# Fitting a nanobody to a Corynebacterium Asp23/Gls24 protein

A helical surface rich in alanine offers a binder little to grip, and the charged residues around it are costly to strip of water. That is the problem at this site on an Asp23/Gls24 family envelope stress response protein from Corynebacterium.

The target sequence, possibly a single domain, is: MMIDIDDATFAQAAVLAIDGVAAMHPGRYGEVALLYPNERVVGLKPLSRDGEEGLEAHVVVDVDAGRNVYDVAEAVRHAVRSATGLNVVDVTIGDVISSSQGASGPDNETKRQL

The starting nanobody is: DVQLQESGGGLVQAGGSLRLSCAASGSTSGIVIYGWWRQAPGKEREFVARILRNGLTDLADSVKGRFTISIDSAENTLALQMNRLKPEDTAVYYCFAVDYGDYWGQGTQVTVSS

The two are predicted to dock like this:
């Protein structure tokens, strides 16, 4: 099943508007994207679960927003469900950053796990 | 919790204009999507328009060019400007908002007479 590009674009923009989301995560090799003729929507990936179509959303979380990462993930899930009408949505936190300490903070790797 | 209250509905002649407002109160800082849906008698609720808090909009094809959606973030007020109204626009219009869950207003009646 192909998600309408307008819904995918709205979903990506909605996710980026969530407090605590720093960016869409493109996957380790740039593989996380919905692909359209002459366009790509980074951070969303098709998912099929038990015959039902859905999406994965991959994000970078900024811990300096002061939100629990599980709450950020739930906000992402609801935004994607609302924007696309799909019931099956998984959220992957691909990276965690601290914007107050810069991109190369000393303990960056300890915040990559939930 | 978020509370939504619509106003501005009423009776208007075909070709006329009407402006709906929706005041959001409560824990509104986490809301990323606002929108309007409508339901005519005997029909399912249908999408009308949505807007991200960053200003990005999406409108149903049936209302493009006639309706405009906007947010006054200082007032936490969503608006729907409806121009060139047609009898088929007659419906109860519902405000909605999304953060960790979906929130709906109670609806305001719009009636367009020929």
């Amino acid at each position: 099943m192909m998600i309408d590009i307008d819904d995918a674009t709205f979903a990506q923009a909605a996710v980026l508007a969530i407090d605590g989301v720093a960016a869409m995560h493109p996957g380790r090799y740039g593989e996380v994207a919905l692909l359209y003729p002459n366009e790509r929507v980074v951070g969303l990936k098709p998912l099929s679960r038990d015959g039902e179509e859905g999406l994965e959303a991959h994000v970078v979380v900024d811990v300096d927003a002061g939100r629990n990462v599980y709450d950020v993930a739930e906000a992402v899930r609801h935004a994607v469900r609302s924007a696309t009408g799909l019931n099956v949505v998984d959220v992957t936190i691909g990276d965690v950053i601290s914007s107050s300490q810069g991109a190369s903070g000393p303990d960056n790797e300890t915040k990559r796990q939930l | 919790d978020v509370q939504l209250q619509e106003s501005g509905g009423g009776l208007v002649q075909a070709g006329g204009s009407l402006r709906l407002s929706c005041a959001a109160s409560g824990s509104t800082s986490g809301i990323v999507i606002y929108g309007w849906w409508r339901q005519a008698p005997g029909k399912e609720r249908e999408f009308v328009a949505r807007i991200l808090r960053n200003g990005l909009t999406d409108l149903a094809d049936s209302v493009k060019g006639r309706f405009t959606i906007s947010i006054d973030s200082a007032e936490n007020t969503l608006a729907l400007q409806m121009n060139r109204l047609k009898p088929e626009d007659t419906a109860v219009y519902y405000c909605f908002a999304v953060d960790y869950g979906d929130y709906w207003g109670q609806g305001t009646q719009v009636t367009v007479s020929s």

All structures and outcomes here are computed predictions, not laboratory measurements. Numbering runs sequentially along each chain rather than following an antibody scheme.

At the start, the binder's CDR1 and CDR2 cover target Phe10, Ala13, Ala14, Ala17 and Ile18, while CDR3 lies along the helix carrying target His78. Each candidate mutates the parent, meaning the best binder so far.

## Aspartate 58 to arginine

In CDR2, Asp58 rests against target Phe10, close to the like charge of target Asp7. With arginine introduced, predicted binding improves greatly.

Arg58 forms a salt bridge with target Asp7 and packs against Asp6 and Phe10, so the gain probably comes from turning repulsion into attraction. Elsewhere, binder Leu56 reaches target Phe10, while binder Arg50 and Asp102 gain hydrogen bonds to the target's Ser82 backbone and His78, respectively. This candidate becomes the parent.

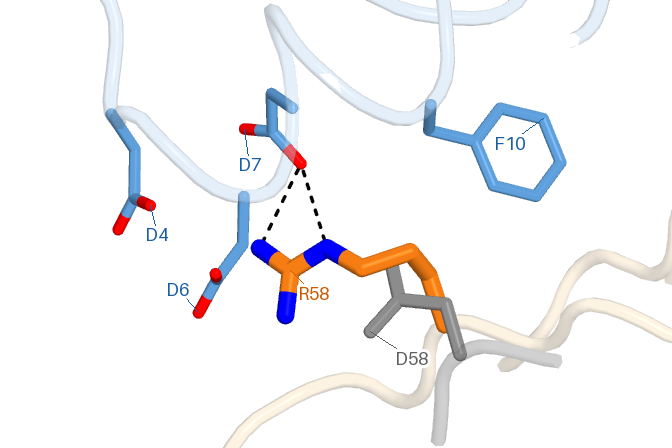
Aspartate 58 (gray) to arginine (orange), with target Asp4, Asp6, Asp7 and Phe10 in blue. These views use one predicted model apiece and draw its polar contacts as dashes; the discussion ignores those that don't recur across predictions.

## Arginine 50 to asparagine

Arg50 of CDR2 pairs with target Asp7, packs against Phe10 and Ala83, and hydrogen bonds to the backbone of Ser82 and Ala83. The mutation is classed as strongly reducing predicted affinity.

Asn50 keeps target Phe10 and Ser82, and binder Arg58 takes over the bond to Ala83. That apparently cannot compensate for the missing salt bridge, so Arg50 stays.

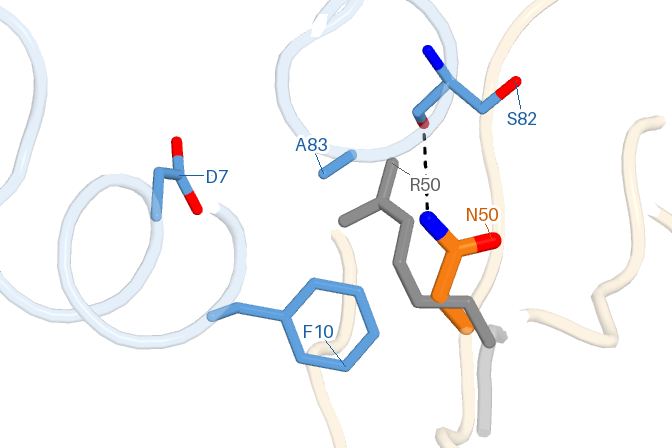
Arginine 50 to asparagine, with target Asp7, Phe10, Ser82 and Ala83.

## Arginine 58 to alanine

The parent's Arg58 contacts target Asp6, Asp7 and Phe10. The computed binding call for alanine is a large loss.

No reliable pose emerges, so there are no new contacts to inspect. Alanine carries no negative charge, which suggests that arginine contributes more than relief from repulsion.

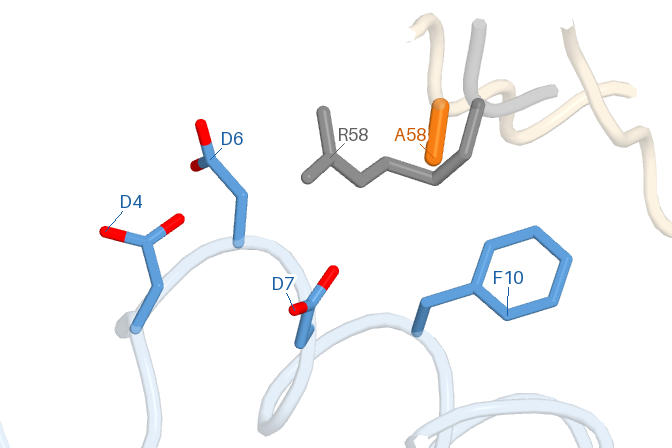
Arginine 58 to alanine, with target Asp4, Asp6, Asp7 and Phe10.

## Phenylalanine 96 to leucine

Phe96, at the base of CDR3, lies against target Ser82. The leucine candidate roughly matches the parent in predicted binding.

Leu96 only grazes that serine, so the ring's contact seems to matter little. The parent keeps phenylalanine.

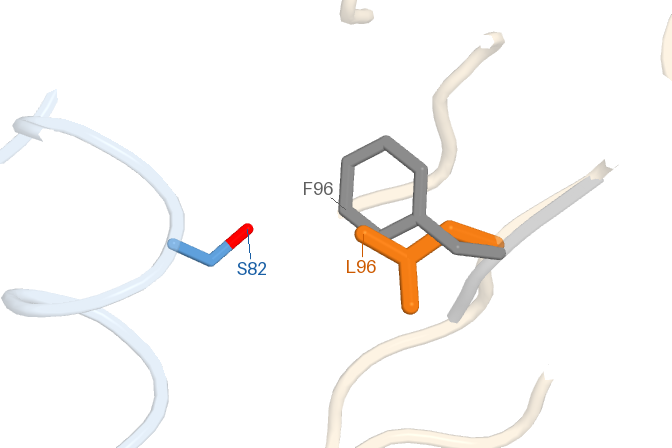
Phenylalanine 96 to leucine, beside target Ser82.

## Isoleucine 51 to leucine

Ile51 in CDR2 makes marginal contact with target Phe10. For leucine, the prediction is worse binding.

Leu51 is just as marginal, and the contacts do not explain the result.

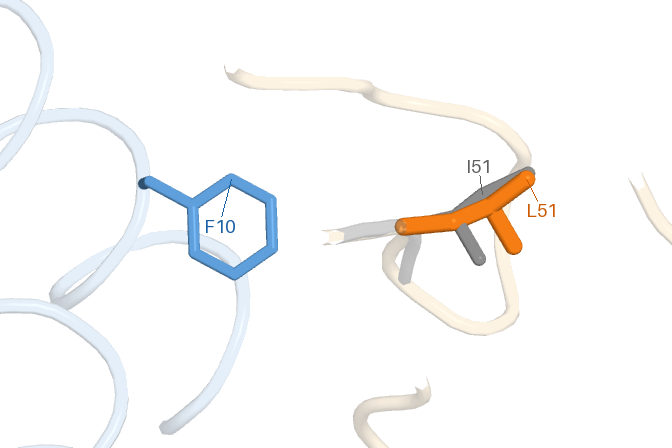
Isoleucine 51 to leucine, near target Phe10.

## Arginine 50 to proline and isoleucine 51 to arginine

Binder Arg50 links target Asp7, Phe10, Ser82 and Ala83, while its neighbor Ile51 only brushes Phe10. When both mutations enter the parent, modelled binding weakens sharply.

Pro50 retains only target Phe10, and Arg51 finds no lasting partner. Binder Tyr100 also loses its backbone hydrogen bond to target His78. Lost polar contacts or proline's backbone constraints could be responsible, but the two mutations cannot be separated.

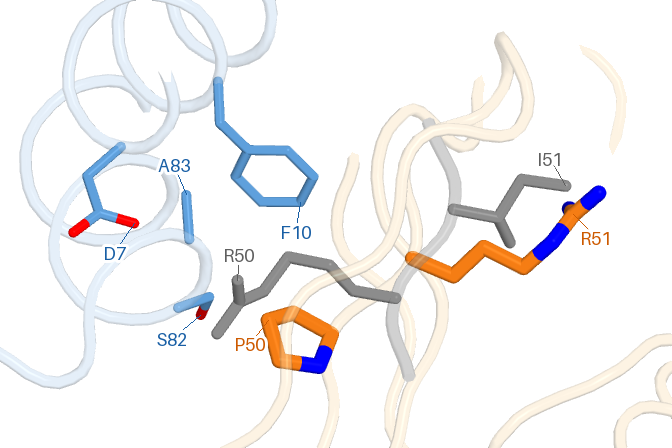
Arginine 50 to proline and isoleucine 51 to arginine, with target Asp7, Phe10, Ser82 and Ala83.

## Tyrosine 34 to phenylalanine and arginine 58 to glutamine

Tyr34 in CDR1 has no persistent target contact, whereas binder Arg58 engages target Asp6, Asp7 and Phe10. The pair is predicted to reduce affinity.

Phe34 remains unengaged, and Gln58 makes only a hydrogen bond to target Asp7. Losing the charge pair would fit the alanine result, although position 34 may contribute.

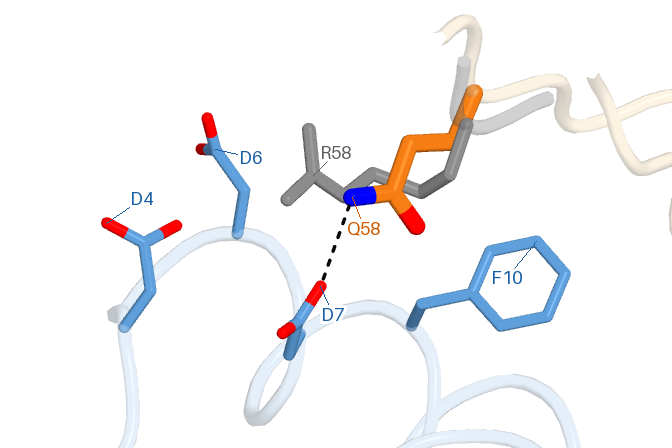
Arginine 58 to glutamine, with target Asp4, Asp6, Asp7 and Phe10.

## Aspartate 99 to tryptophan

Asp99 in CDR3 skims target Ala75 and His78. The call for tryptophan is essentially no change in predicted binding.

Trp99 does settle against target Ala75, but covering a methyl group probably earns little. The mutation is not kept.

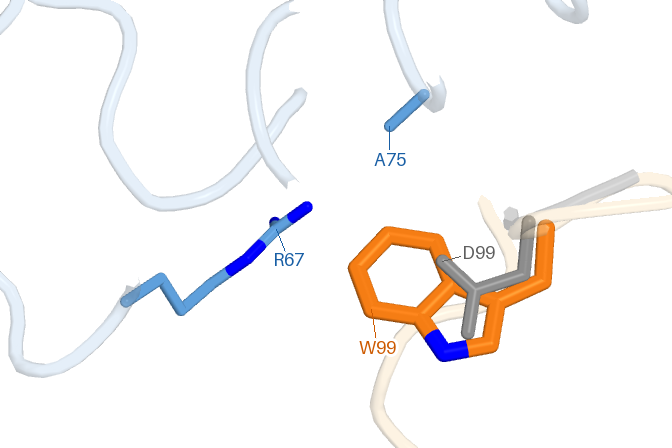
Aspartate 99 to tryptophan, with target Arg67 and Ala75.

## Aspartate 102 to tyrosine

Asp102 in CDR3 hydrogen bonds to target His78. The tyrosine candidate falls far below the parent in computed binding.

Its placement on the target is uncertain. One plausible reading is that a bulky ring cannot stand in for a compact carboxylate beside the histidine.

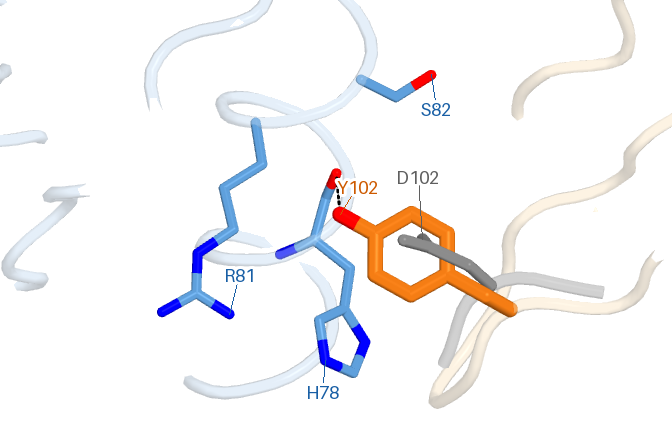
Aspartate 102 to tyrosine, with target His78, Arg81 and Ser82.

## Valine 32 to leucine

Val32 in CDR1 sits on target Ala17 and Ile18. With leucine, predicted binding is much worse.

Leu32 keeps both partners and adds target Ala14, so the contacts alone give no explanation. The longer side chain may crowd an already close fit.

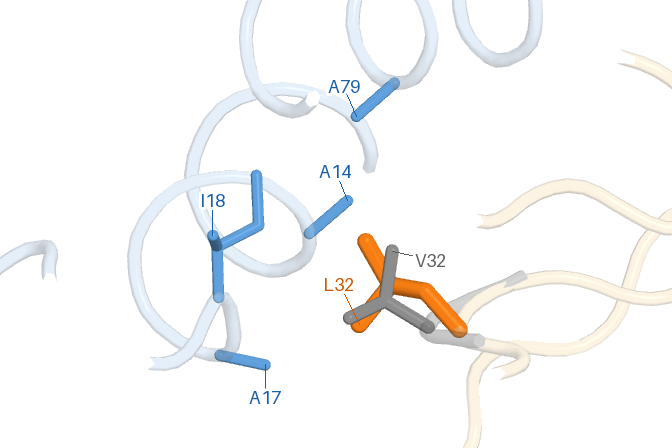
Valine 32 to leucine, with target Ala14, Ala17, Ile18 and Ala79.

## Leucine 56 to phenylalanine

Leu56 in CDR2 leans on target Phe10. Putting phenylalanine here weakens predicted binding.

Phe56 scarcely reaches target Phe10 and Ala13, and binder Asp102 loses its hydrogen bond to target His78. The flat ring probably fits less snugly than leucine.

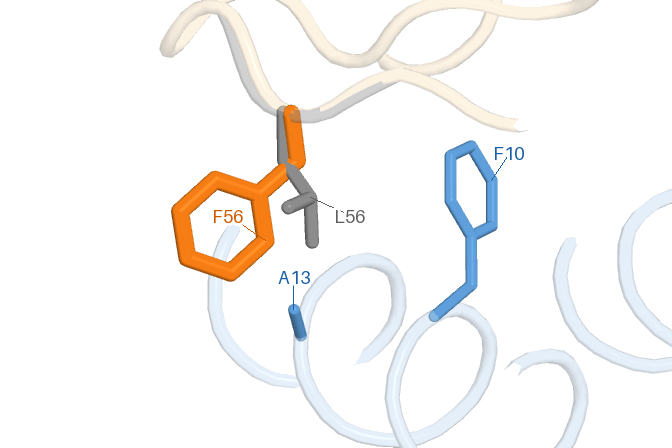
Leucine 56 to phenylalanine, with target Phe10 and Ala13.

## Isoleucine 33 to arginine

Ile33 in CDR1 nestles among target Phe10, Ala14 and Ala79. Arginine is classed as severely lowering expected affinity.

The candidate has no dependable pose. Most likely this nonpolar patch cannot accommodate a long, charged side chain.

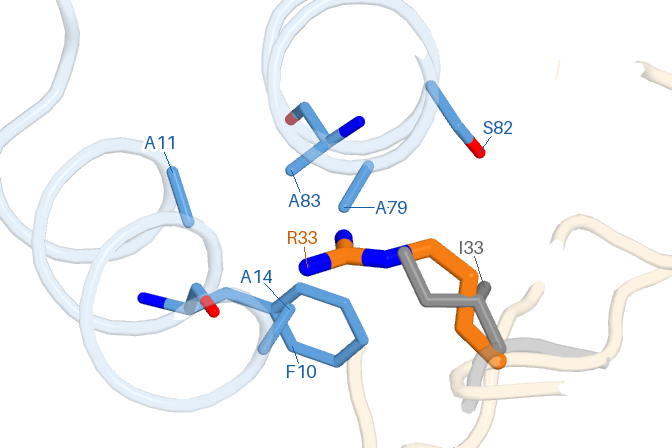
Isoleucine 33 to arginine, laid onto the parent's pose, with target Phe10, Ala11, Ala14, Ala79, Ser82 and Ala83.

## Arginine 53 to tyrosine

Arg53 in CDR2 hydrogen bonds to the backbone of target Ala17. The computed binding call for tyrosine is a loss.

Tyr53 makes no consistent target contact, perhaps because it lacks arginine's flexible reach.

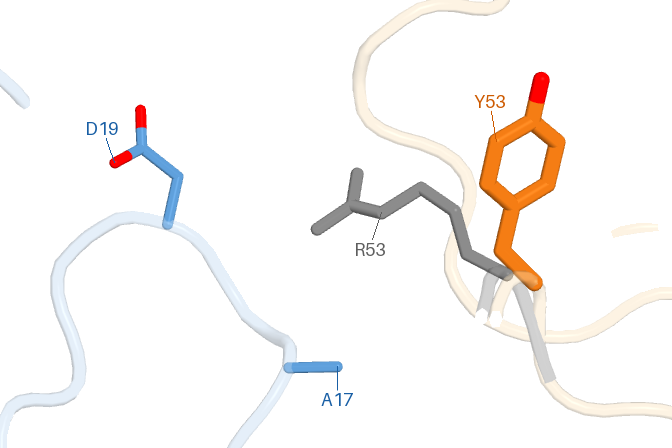
Arginine 53 to tyrosine, with target Ala17 and Asp19.

## Valine 98 to threonine and glycine 101 to arginine

In CDR3, Val98 packs against target His78, which Gly101 only grazes. The double mutant outperforms the parent in predicted binding and replaces it.

Thr98 lightly touches target His78 and Ser82, and Arg101 just brushes His78. Binder Tyr100 leaves target Arg67 and gains packing against Glu74. These contacts do not clearly explain the gain, and neither mutation can be credited alone.

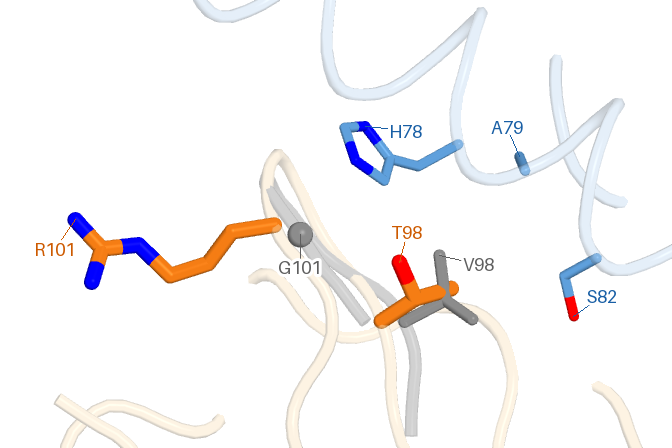
Valine 98 to threonine and glycine 101 to arginine, with target His78, Ala79 and Ser82.

## Glycine 30 to arginine

Gly30 in CDR1 has no stable contact with the target. For arginine, the prediction is better binding.

Arg30 forms a salt bridge with target Asp19 and packs against it and Arg67. Binder Asp99 now pairs with target Arg67 too, and these attractions seem to outweigh bringing two arginines close. This candidate becomes the parent.

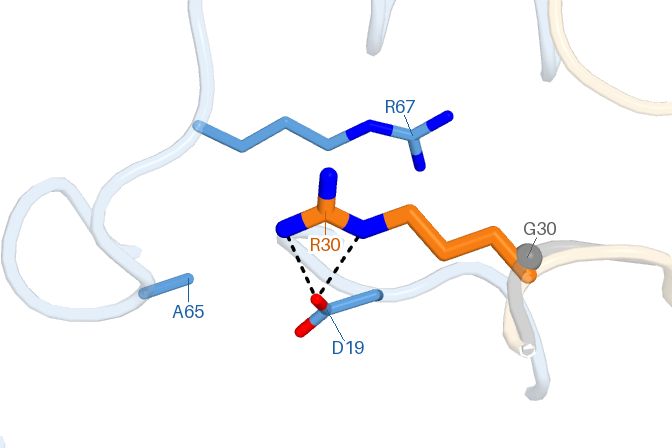
Glycine 30 to arginine, with target Asp19, Ala65 and Arg67.

## Arginine 50 to tyrosine

Binder Arg50 still joins target Asp7, Phe10, Ser82 and Ala83. When tyrosine takes its place, modelled binding weakens.

Tyr50 packs against target Phe10 and Ser82 and keeps the Ser82 backbone bond, while binder Asp102 loses its bond to target His78. Like asparagine and proline, tyrosine gives up target Asp7 and Ala83, suggesting that this position needs both charge and reach.

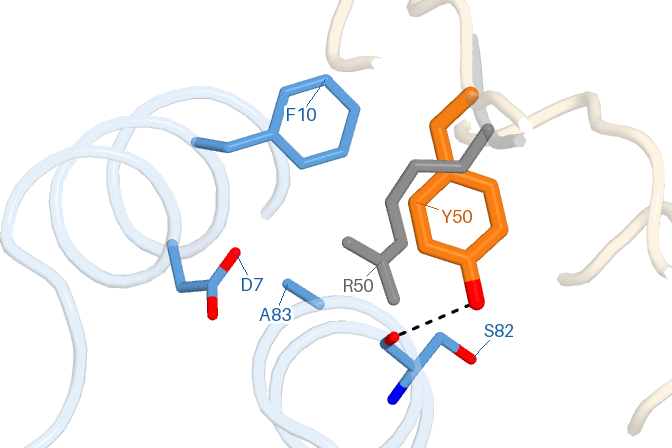
Arginine 50 to tyrosine, with target Asp7, Phe10, Ser82 and Ala83.

## Threonine 98 to alanine

Thr98 in CDR3 lies at the edge of contact with target His78 and Ser82. The alanine candidate is predicted to bind less well than the parent.

Ala98 is similarly peripheral. CDR1 gains some nonpolar packing, but the salt bridges from binder Arg50 to target Asp7 and from binder Asp99 to target Arg67 disappear. A branched side chain here may help seat the loops.

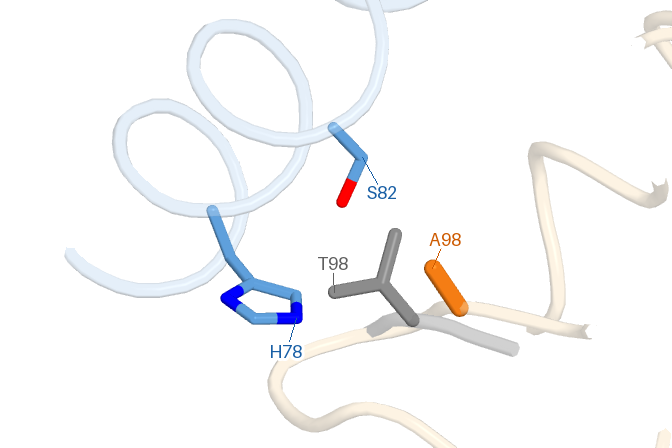
Threonine 98 to alanine, with target His78 and Ser82.

## The resulting design and what the target wants

The best design combines aspartate 58 to arginine, valine 98 to threonine, glycine 101 to arginine and glycine 30 to arginine. It is predicted to bind far better than the start, with a confidently modelled interface in which Arg58 also pairs with target Asp4.

Its sequence is: DVQLQESGGGLVQAGGSLRLSCAASGSTSRIVIYGWWRQAPGKEREFVARILRNGLTRLADSVKGRFTISIDSAENTLALQMNRLKPEDTAVYYCFATDYRDYWGQGTQVTVSS

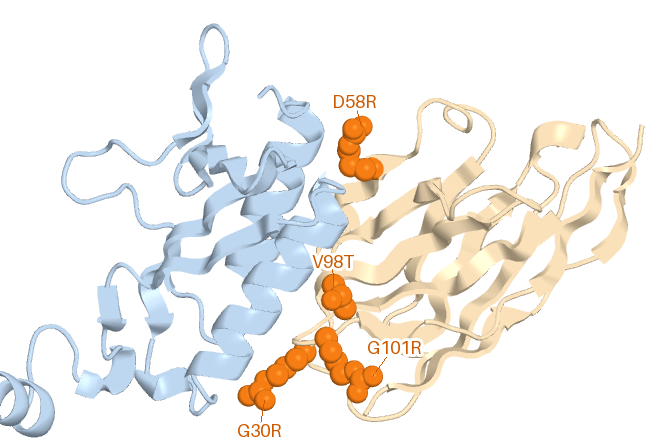
The final complex, with the target pale blue, the binder pale orange and the side chains that differ from the start as orange spheres.

The predictions favor a close-fitting aliphatic center bordered by charge pairs. Binder Val32, Ile33, Leu52 and Leu56 cover the nonpolar face from target Phe10 to Ile18. Around them, arginines at binder positions 50, 58 and 30 meet the target's aspartates, and Arg53 reaches its backbone. In CDR3, they favor Asp102 beside target His78 and Thr98 together with Arg101, with Tyr100 lying along the helix.

They argue against removing the positive charge at binder positions 50, 53 or 58, placing arginine at 33, adding bulk at 32, 56 or 102, and shrinking 98 to alanine. Even leucine for Ile51 is disfavored, so a residue with little target contact is not necessarily free to change.